Target, a pectinesterase catalytic domain-containing protein from Limosilactobacillus (possibly one domain of it): MIKINRDKTITDTPVKRKRGKTRYIFQKCTIQGNVDYIFGGGSALFVECIINSIYSDEGESYICAPCTSHLRAYGFVFYHCKINCDDSQQNNYLGRPWREFAKAYFINCDMSANLLENGWHYWGDDPASVQKADFRAYQANTKLIDQYWAISSKNIPTELIASLQRYFNINL
Starting binder, the first baseline: MSKKVGVKVEVSKDDIITITPKTPDIVMEVDIEDKPNGISVEVEFNGNIAKVDIDDDDEKVTEDITVPDKKN

Co-folded model of the target and the binder:
């Protein structure tokens, strides 16, 4: 389970680091969990990671649950990751927006065949959780059914990779 | 001889924290905790725990979190 960032924007402490600017990069990690196991309001880039959704007694698995701050250009970005889903799990989701401005991008990910085609889920019964959410999948190897807040495409926007490289200070 | 089956944690001056496994295909749980004066990174696998605290006053930090290859 990986918690990305925390909510410290309300109460400032004596400043040692720039608040809300911390960005995380996970390179070639193997990460596993079952329900919302990558979560939080920060920006994190997962490069060439293996993501294992393991069995959940709840009958559902979710990789991520971002609650991205409206001040951040990016939430969670999965770049060239391999996504594995347990064969016995009924419903395997990519993610769901924890809060209003949630952002999650999946770019060139090799997705499990038993990932749901409706791989995007809303948070409980809160319609506000999706009004300004921004979930994307680019060049996915599986069919994903679009929602107005969650779009898949085989074309990567021209400037997206360059923008990510600047934001995370990394060559992709 | 023990294998290095942990993670490398790098903190840049731009407050970018990069986590890389020392060996591929290691399944780990990583917990990152923000503290008033820094960051705590904890790695757990197979009952082994390694923790590093990174102080905000450190300029540029590279820390290796390494645990034995043995299970437990």
């Amino acid at each position: 389970m990986i918690k990305i960032n925390r909510d410290k924007t309300i109460t400032d402490t004596p400043v040692k680091r720039k608040r809300g600017k911390t960005r995380y990069i996970f390179q070639k990690c193997t990460i596993q969990g079952n329900v919302d196991y990558i979560f939080g309001g920060g920006s994190a880039l997962f490069v060439e990671c293996i993501i294992n959704s393991i069995y959940s007694d709840e009958g559902e698995s979710y990789i991520c649950a971002p609650c991205t701050s409206h001040l951040r250009a990016y939430g969670f970005v999965f770049y060239h990751c391999k996504i594995n889903c347990d064969d016995s799990q009924q419903n395997n989701y990519l993610g769901r927006p924890w809060r209003e401005f949630a952002k999650a991008y999946f770019i060139n990910c090799d997705m499990s065949a038993n990932l749901l085609e409706n791989g995007w889920h809303y948070w409980g019964d809160d319609p506000a959780s999706v009004q300004k959410a921004d979930f994307r999948a680019y060049q996915a190897n599986t069919k994903l059914i679009d929602q107005y807040w969650a779009i898949s495409s085989k074309n990567i926007p021209t400037e997206l990779i360059a923008s990510l490289q600047r934001y995370f200070n990394i060559n992709l | 001889m023990s294998k290095k089956v942990g993670v490398k944690v790098e903190v840049s001056k731009d407050d970018i924290i990069t986590i890389t496994p020392k060996t591929p295909d290691i399944v780990m749980e990583v917990d990152i905790e923000d503290k008033p004066n820094g960051i705590s990174v904890e790695v757990e696998f197979n009952g082994n725990i390694a923790k590093v605290d990174i102080d905000d006053d450190d300029e540029k930090v590279t820390e290796d979190i390494t645990v034995p290859d043995k299970k437990n």

Every structure and every outcome described here is a computer prediction; none has been measured in the laboratory.

## Candidate 1: position 19

Q: Ile19 sits in the binder's second strand, where its backbone pairs with the target's Ile25 and Gln27 and its side chain rests against the target's Phe26. What happens with the swap p.Ile19Trp?

A: The candidate comes out far behind in the prediction, and the baseline stays as it is. The model no longer settles on a way for the two chains to fit together, so there are no new contacts to read. A likely reason is size: tryptophan is much bulkier than isoleucine, and this spot lies in the middle of a closely paired strand.

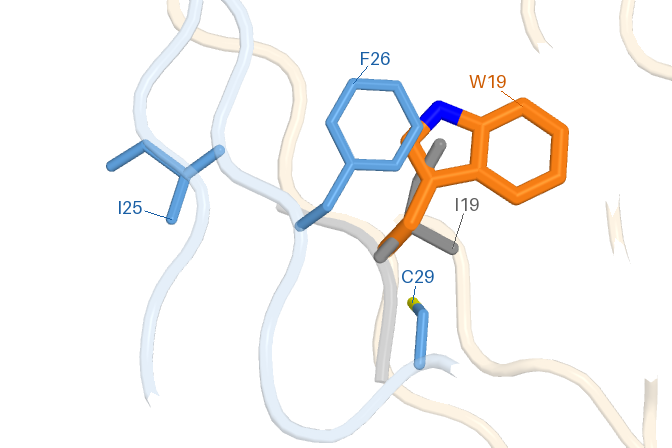
Close-up of p.Ile19Trp with the target's Ile25, Phe26 and Cys29; the old side chain is gray, the new one orange and the target's residues blue. Each close-up shows one of several predicted models, with close polar atoms joined by dashes; the text follows the consensus of the predictions, so the two can differ.

## Candidate 2: positions 30 and 36

Q: Two swaps arrive together, p.Val30Phe in the third strand and p.Pro36Trp in the loop after it. In the baseline, Val30 only grazes the target's Met1 and Ile2, and Pro36 makes equally light contact with the target's Thr13. Can larger aromatic side chains do more here?

A: Far behind is where this one comes out in the prediction, so the baseline is kept. The predicted complex loses its definition, and no contact can be assigned to either aromatic. Added bulk may be the trouble, but the swaps were made together, and the result can't say which one matters.

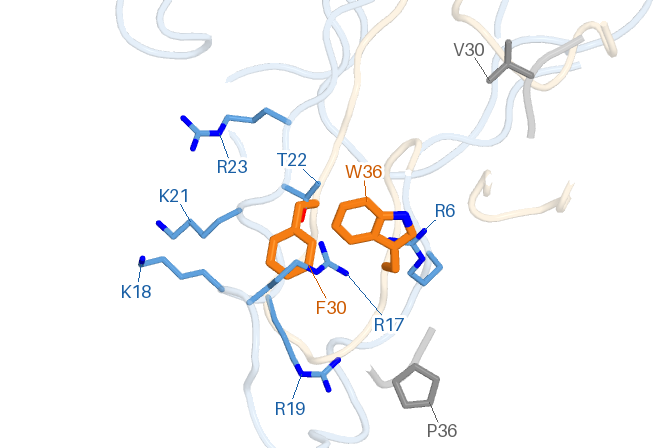
Close-up of p.Val30Phe and p.Pro36Trp, the variant laid onto the earlier design's pose, with the target's Arg6, Arg17, Lys18, Arg19, Lys21, Thr22 and Arg23.

## Candidate 3: positions 18 and 21

Q: Both swaps fall in the second strand: p.Thr18Ile and p.Pro21Tyr. Thr18 lies against the target's Ile25 and Gln27, while Pro21, near the strand's end, touches the target's Lys28 and Cys29. How does the pair fare?

A: It comes out level with the baseline in the prediction, and neither swap is carried forward. Ile18 keeps both of the old neighbors. Tyr21 holds on to Cys29 but exchanges Lys28 for Thr30. Elsewhere, the backbone of the binder's Pro24 gains a hydrogen bond to Thr30, and the binder's Asp56 now meets Arg19. The likeliest reading is that the new side chains replace old contacts more than they add to them.

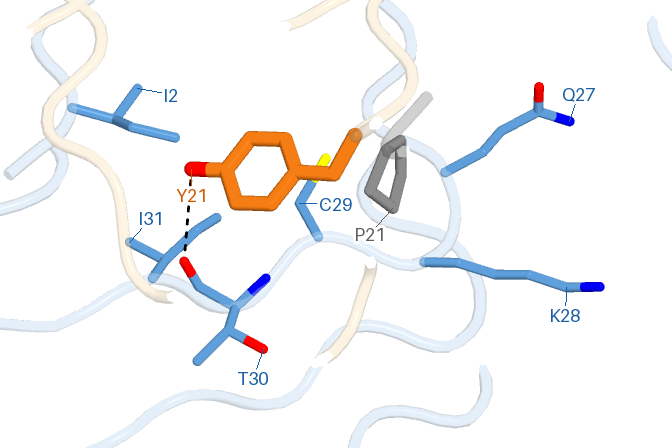
Close-up of p.Pro21Tyr with the target's Ile2, Gln27, Lys28, Cys29, Thr30 and Ile31.

## Candidate 4: position 34

Q: Asp34, toward the end of the third strand, lightly touches two basic target residues, Arg6 and Lys8. What does p.Asp34Ile change?

A: This candidate comes out behind in the prediction, and the baseline holds. The binder shifts on the target. Ile34 now lies against Tyr24, Gly42, Ala44, Phe46 and Phe76, and its backbone pairs with Phe39, Gly41 and Gly42. Meanwhile the binder's Asp15 loses its hydrogen bond to Thr22. The new contacts are more numerous, yet the prediction is poorer. One plausible reason is that the swap removes a negative charge beside basic residues and puts in a greasy side chain that favors a different placement.

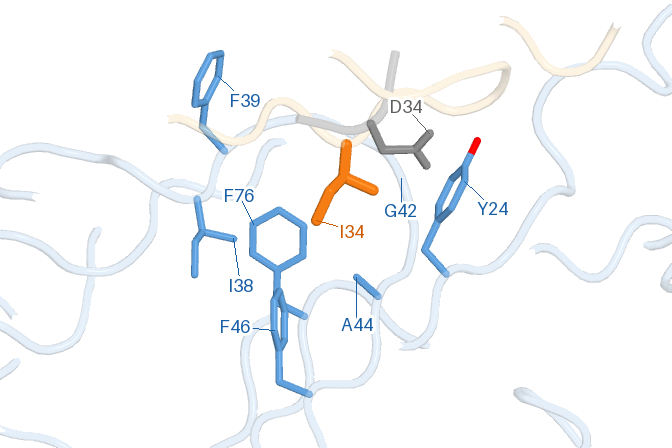
Close-up of p.Asp34Ile, the old binder laid onto the new pose, with the target's Tyr24, Ile38, Phe39, Gly42, Ala44, Phe46 and Phe76.

## Candidate 5: positions 21 and 28

Q: Here p.Pro21Val, in the second strand, is joined by p.Met28Trp, in the third. Pro21 touches the target's Lys28 and Cys29, and Met28 has only slight contact with the target's Thr30. Does the combination help?

A: No: it comes out far behind in the prediction, and the baseline is unchanged. The model gives no dependable arrangement of the two chains, which leaves both new side chains without contacts to describe. The large tryptophan may crowd the strand, but this is a guess, since neither swap was tried alone.

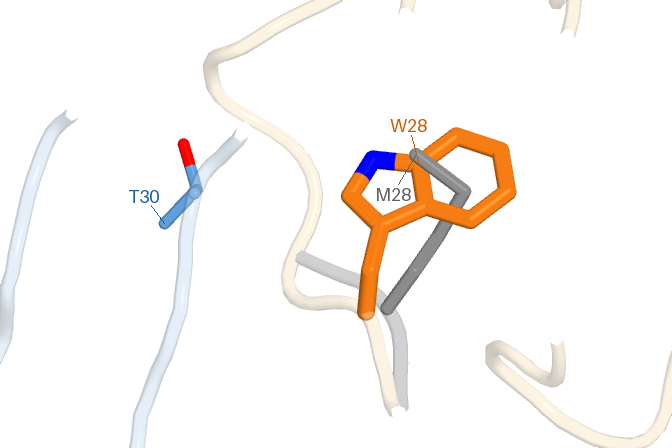
Close-up of p.Met28Trp with the target's Thr30.

## Candidate 6: positions 35 and 56

Q: The swaps are p.Lys35Arg, at the end of the third strand, and p.Asp56Leu, in a loop near the binder's far end. Lys35 has no lasting contact with the target. Asp56 lies against the target's Lys16 and Arg17 and forms a salt bridge with Arg17. What follows when both change?

A: In the prediction the candidate comes out behind, so the baseline survives. How the partners would sit together becomes uncertain, and the new contacts can't be read. Leucine carries no charge and can't keep the salt bridge to Arg17, which is a likely cause, although Arg35 came along and its share is unknown.

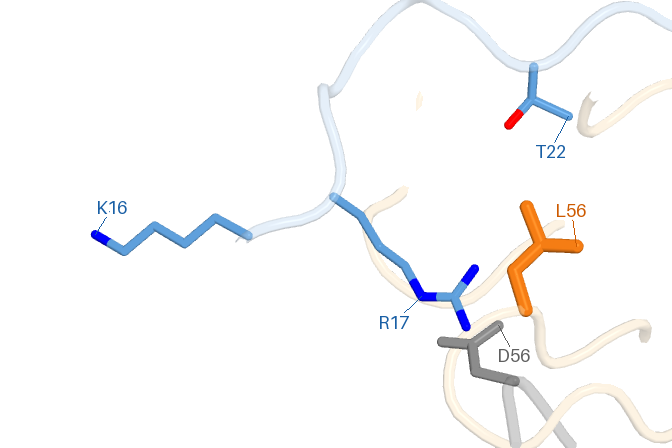
Close-up of p.Asp56Leu with the target's Lys16, Arg17 and Thr22.

## Candidate 7: positions 26 and 27

Q: Two neighbors in the loop before the third strand are trimmed, p.Ile26Val and p.Val27Ala. Ile26 brushes the target's Thr30, and Val27 rests on the target's Thr30 and Gln32. Is the lost bulk missed?

A: Hardly, as the candidate comes out about even in the prediction; the baseline is retained all the same. Val26 has no lasting contact, and Ala27 keeps only Gln32. The binder's Asp15 gains a side-chain hydrogen bond to the backbone of Thr22. The trimmed contacts were small to begin with, which probably explains the small effect.

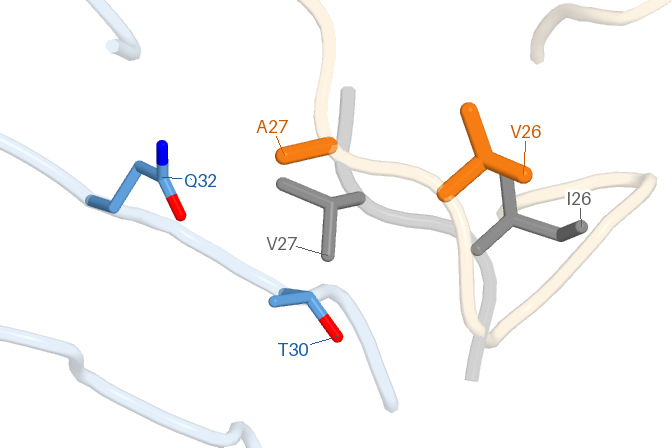
Close-up of p.Val27Ala and p.Ile26Val with the target's Thr30 and Gln32.

## Candidate 8: position 27

Q: Val27 is still in the baseline, in its loop against the target's Thr30 and Gln32. What does the more polar p.Val27Thr do?

A: Nothing much, for the prediction places it level with the baseline, which remains in force. Thr27 keeps Gln32 and lets go of Thr30, and the binder settles in a somewhat shifted position. Threonine is close to valine in size, so a modest effect is unsurprising; its added polarity finds no new partner.

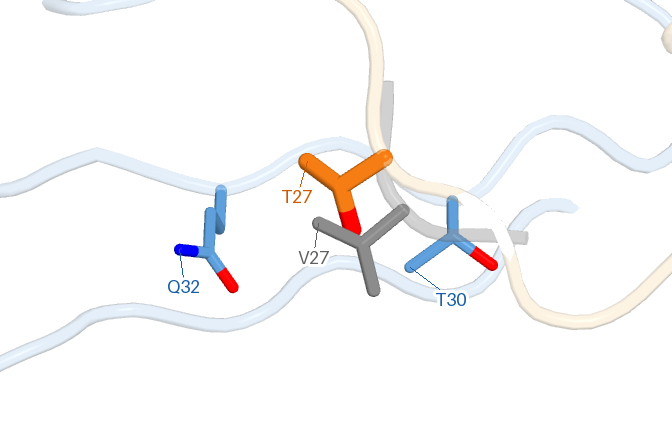
Close-up of p.Val27Thr with the target's Thr30 and Gln32.

## Candidate 9: positions 26 and 34

Q: The loop swap p.Ile26Val returns, this time with p.Asp34Glu in the third strand. Ile26 brushes the target's Thr30, and Asp34 lightly touches the target's Arg6 and Lys8. What does this pairing bring?

A: It comes out ahead in the prediction and becomes the new baseline, so Val26 and Glu34 are both carried forward. Val26 has no steady partner on the target, while Glu34 forms a hydrogen bond to Tyr24. Glutamate keeps the negative charge of aspartate on a longer side chain, and that may be what helps. Still, the two swaps came together, and p.Asp34Glu was not tested by itself.

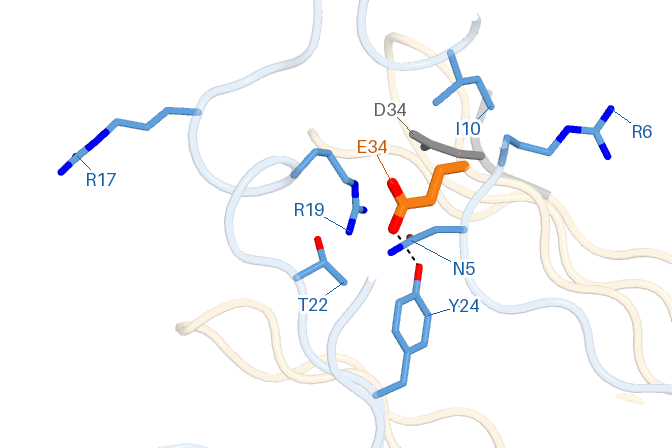
Close-up of p.Asp34Glu with the target's Asn5, Arg6, Ile10, Arg17, Arg19, Thr22 and Tyr24.

## Candidate 10: position 29

Q: Glu29, in the third strand, lies against the target's Met1. What if its charge is reversed with p.Glu29Lys?

A: The prediction has this candidate come out behind, and the baseline stands. Lys29 finds no lasting contact, and the binder shifts. Two acidic binder residues lose basic neighbors as well: Asp15 leaves Lys18, and Asp56 leaves Lys16. A fair inference is that another positive charge is unwelcome opposite a target surface already rich in lysine and arginine.

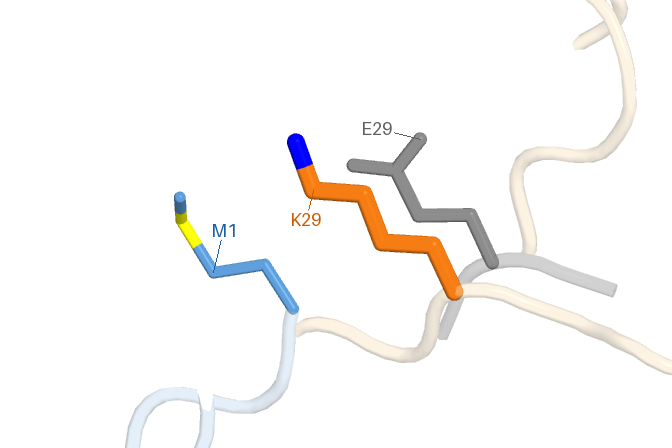
Close-up of p.Glu29Lys with the target's Met1.

## Candidate 11: position 27

Q: Position 27 comes up again, with Val27 in its loop touching the target's Thr30 and Gln32. What does p.Val27Pro do?

A: This time the candidate comes out far ahead in the prediction, and Pro27 joins Val26 and Glu34 in the new baseline. Pro27 touches the same two target residues as before, so its own contacts don't explain the gain. Elsewhere, the binder's Asp15 gains a salt bridge with Arg17 and a side-chain hydrogen bond to the backbone of Thr22, and the backbone of Pro24 bonds to Thr30. A few contacts to Lys16 and Lys18 are lost. Proline is stiffer than valine, alanine or threonine, so it may help by holding the loop in shape.

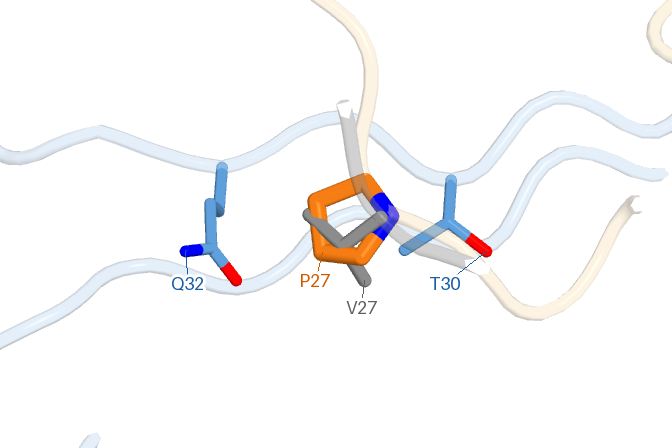
Close-up of p.Val27Pro with the target's Thr30 and Gln32.

## Candidate 12: position 39

Q: Ile39, in the fourth strand, rests against the target's Arg17 and Thr22. With a basic residue so near, what does p.Ile39Glu achieve?

A: It comes out far behind in the prediction, leaving the baseline in place. Glu39 does find partners: it stays against Thr22, forms a hydrogen bond with it, and makes a salt bridge with Arg72. But the binder shifts, the binder's Asp14 loses its hydrogen bond to Asn169, and Asp15 loses its hydrogen bonds to Thr22. The spot probably suits a greasy side chain better than a charged one.

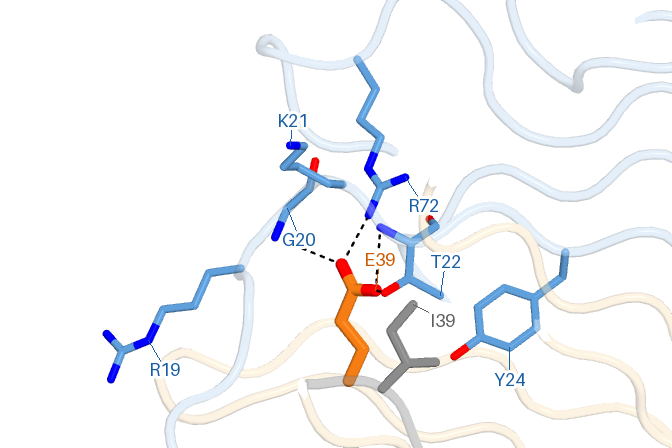
Close-up of p.Ile39Glu, the old binder laid onto the new pose, with the target's Arg19, Gly20, Lys21, Thr22, Tyr24 and Arg72.

## Candidate 13: position 39

Q: The same Ile39, against the target's Arg17 and Thr22, now gets a milder change, p.Ile39Val. Does a slightly smaller greasy side chain serve as well?

A: Roughly, since it comes out level in the prediction, and the baseline keeps Ile39. Val39 has only faint contact with Thr22 and Tyr24. Some contacts made by the binder's Asp31, Pro36 and Asp56 also disappear. Valine preserves the greasy character, which may be why so little changes overall.

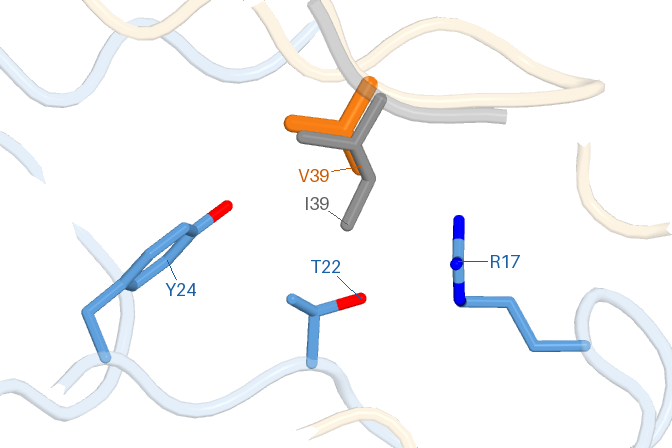
Close-up of p.Ile39Val with the target's Arg17, Thr22 and Tyr24.

## Candidate 14: positions 24 and 29

Q: The swaps are p.Pro24Met, in a loop, and p.Glu29Asp, in the third strand. Pro24 bonds to the target's Thr30 through its backbone, and Glu29 touches the target's Met1. Do they add anything?

A: Not in the overall prediction, where the candidate comes out about equal to the baseline, which isn't replaced. Met24 keeps the backbone hydrogen bond and reaches Lys28, Cys49 and Ile50. Asp29 stays against Met1 and gains a side-chain hydrogen bond to its backbone. The contacts look richer, and they don't explain why the prediction fails to improve.

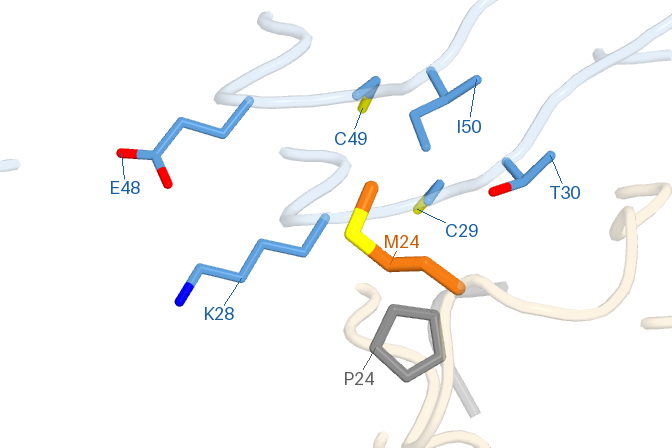
Close-up of p.Pro24Met with the target's Lys28, Cys29, Thr30, Glu48, Cys49 and Ile50.

## Candidate 15: position 29

Q: What does p.Glu29Asp do alone, in the third strand where Glu29 touches the target's Met1?

A: On its own it also comes out on a par with the baseline in the prediction, and Glu29 stays. Asp29 again lies against Met1 and bonds to its backbone. Against that, the binder's Asp15 loses its salt bridge with Arg17, and Asp56 loses its contacts with Lys18. Both residues are acidic, so a near-neutral exchange makes sense.

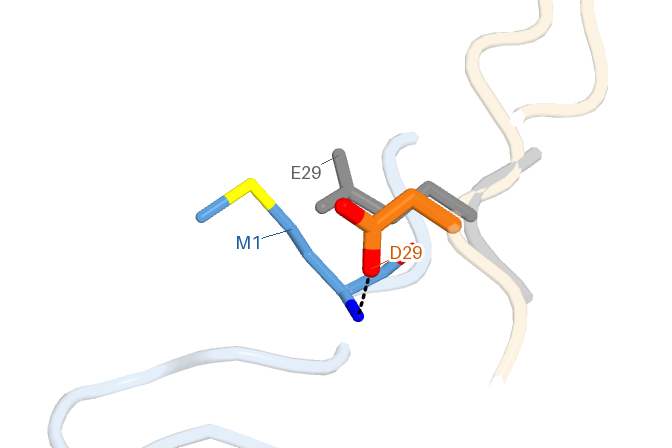
Close-up of p.Glu29Asp with the target's Met1.

## Candidate 16: positions 28 and 42

Q: Met28, in the third strand, touches the target's Cys29 and pairs through its backbone with Thr30. Glu42, in the fourth strand, has no steady contact with the target. What comes of p.Met28Ile and p.Glu42Lys together?

A: The candidate comes out neither ahead nor behind in the prediction, and the baseline isn't changed. Ile28 keeps both of the old contacts, and Lys42 is as unattached as Glu42 was. Around them, contacts come and go, including the loss of the salt bridge between the binder's Asp15 and Arg17. One greasy residue standing in for another probably accounts for the quiet result at position 28.

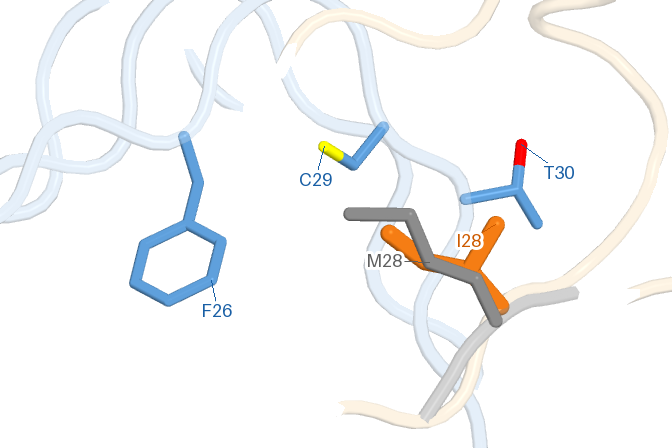
Close-up of p.Met28Ile with the target's Phe26, Cys29 and Thr30.

## The final design

The best design overall is the baseline set by candidate 11. It differs from the start by p.Ile26Val, p.Val27Pro and p.Asp34Glu, and it comes out far ahead of the start in the prediction.

Final binder: MSKKVGVKVEVSKDDIITITPKTPDVPMEVDIEEKPNGISVEVEFNGNIAKVDIDDDDEKVTEDITVPDKKN

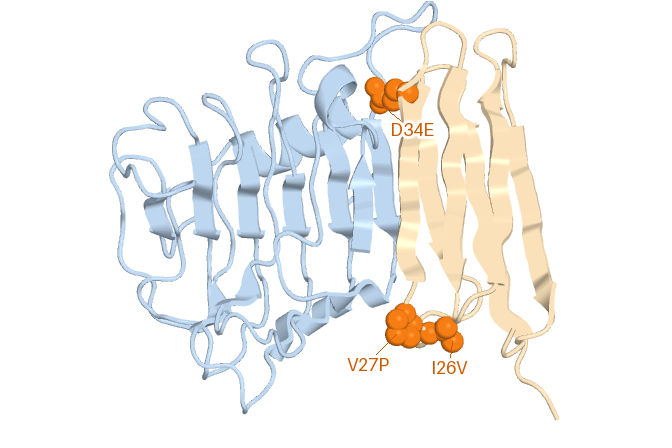
The whole final complex, with the target in pale blue, the binder in pale orange, and the side chains that differ from the start as orange spheres.

## What this target wants

Q: What do the predictions favor in a binder for this target?

A: They favor two binder strands that pair with the target's own strands. Residues 15 to 19 run along the target's Arg23 to Gln27, and residues 28 to 32 meet Met1 to Asn5 and Thr30. Within the first strand, Ile16, Ile17 and Ile19 supply greasy contacts, and tryptophan at 19 is best avoided. Position 39 also favors a greasy side chain: valine holds level, while glutamate falls far behind.

Around the target's Arg17, Lys18 and Arg19, acidic side chains fit best. Asp15, Asp56 and Asp57 all form predicted salt bridges there, though leucine at 56 was tried only alongside another swap. Position 29 tolerates either acid but not lysine. Position 34 favors an acid over isoleucine, and glutamate looks promising, with its credit shared with Val26. At position 27, proline stands out over valine, alanine and threonine.

Large aromatics deserve caution in the third strand and the loop after it, where Phe30 with Trp36, and Trp28 with Val21, did badly as pairs. Finally, extra contacts alone are a poor guide: isoleucine at 34 and glutamate at 39 both gained partners and still fell behind.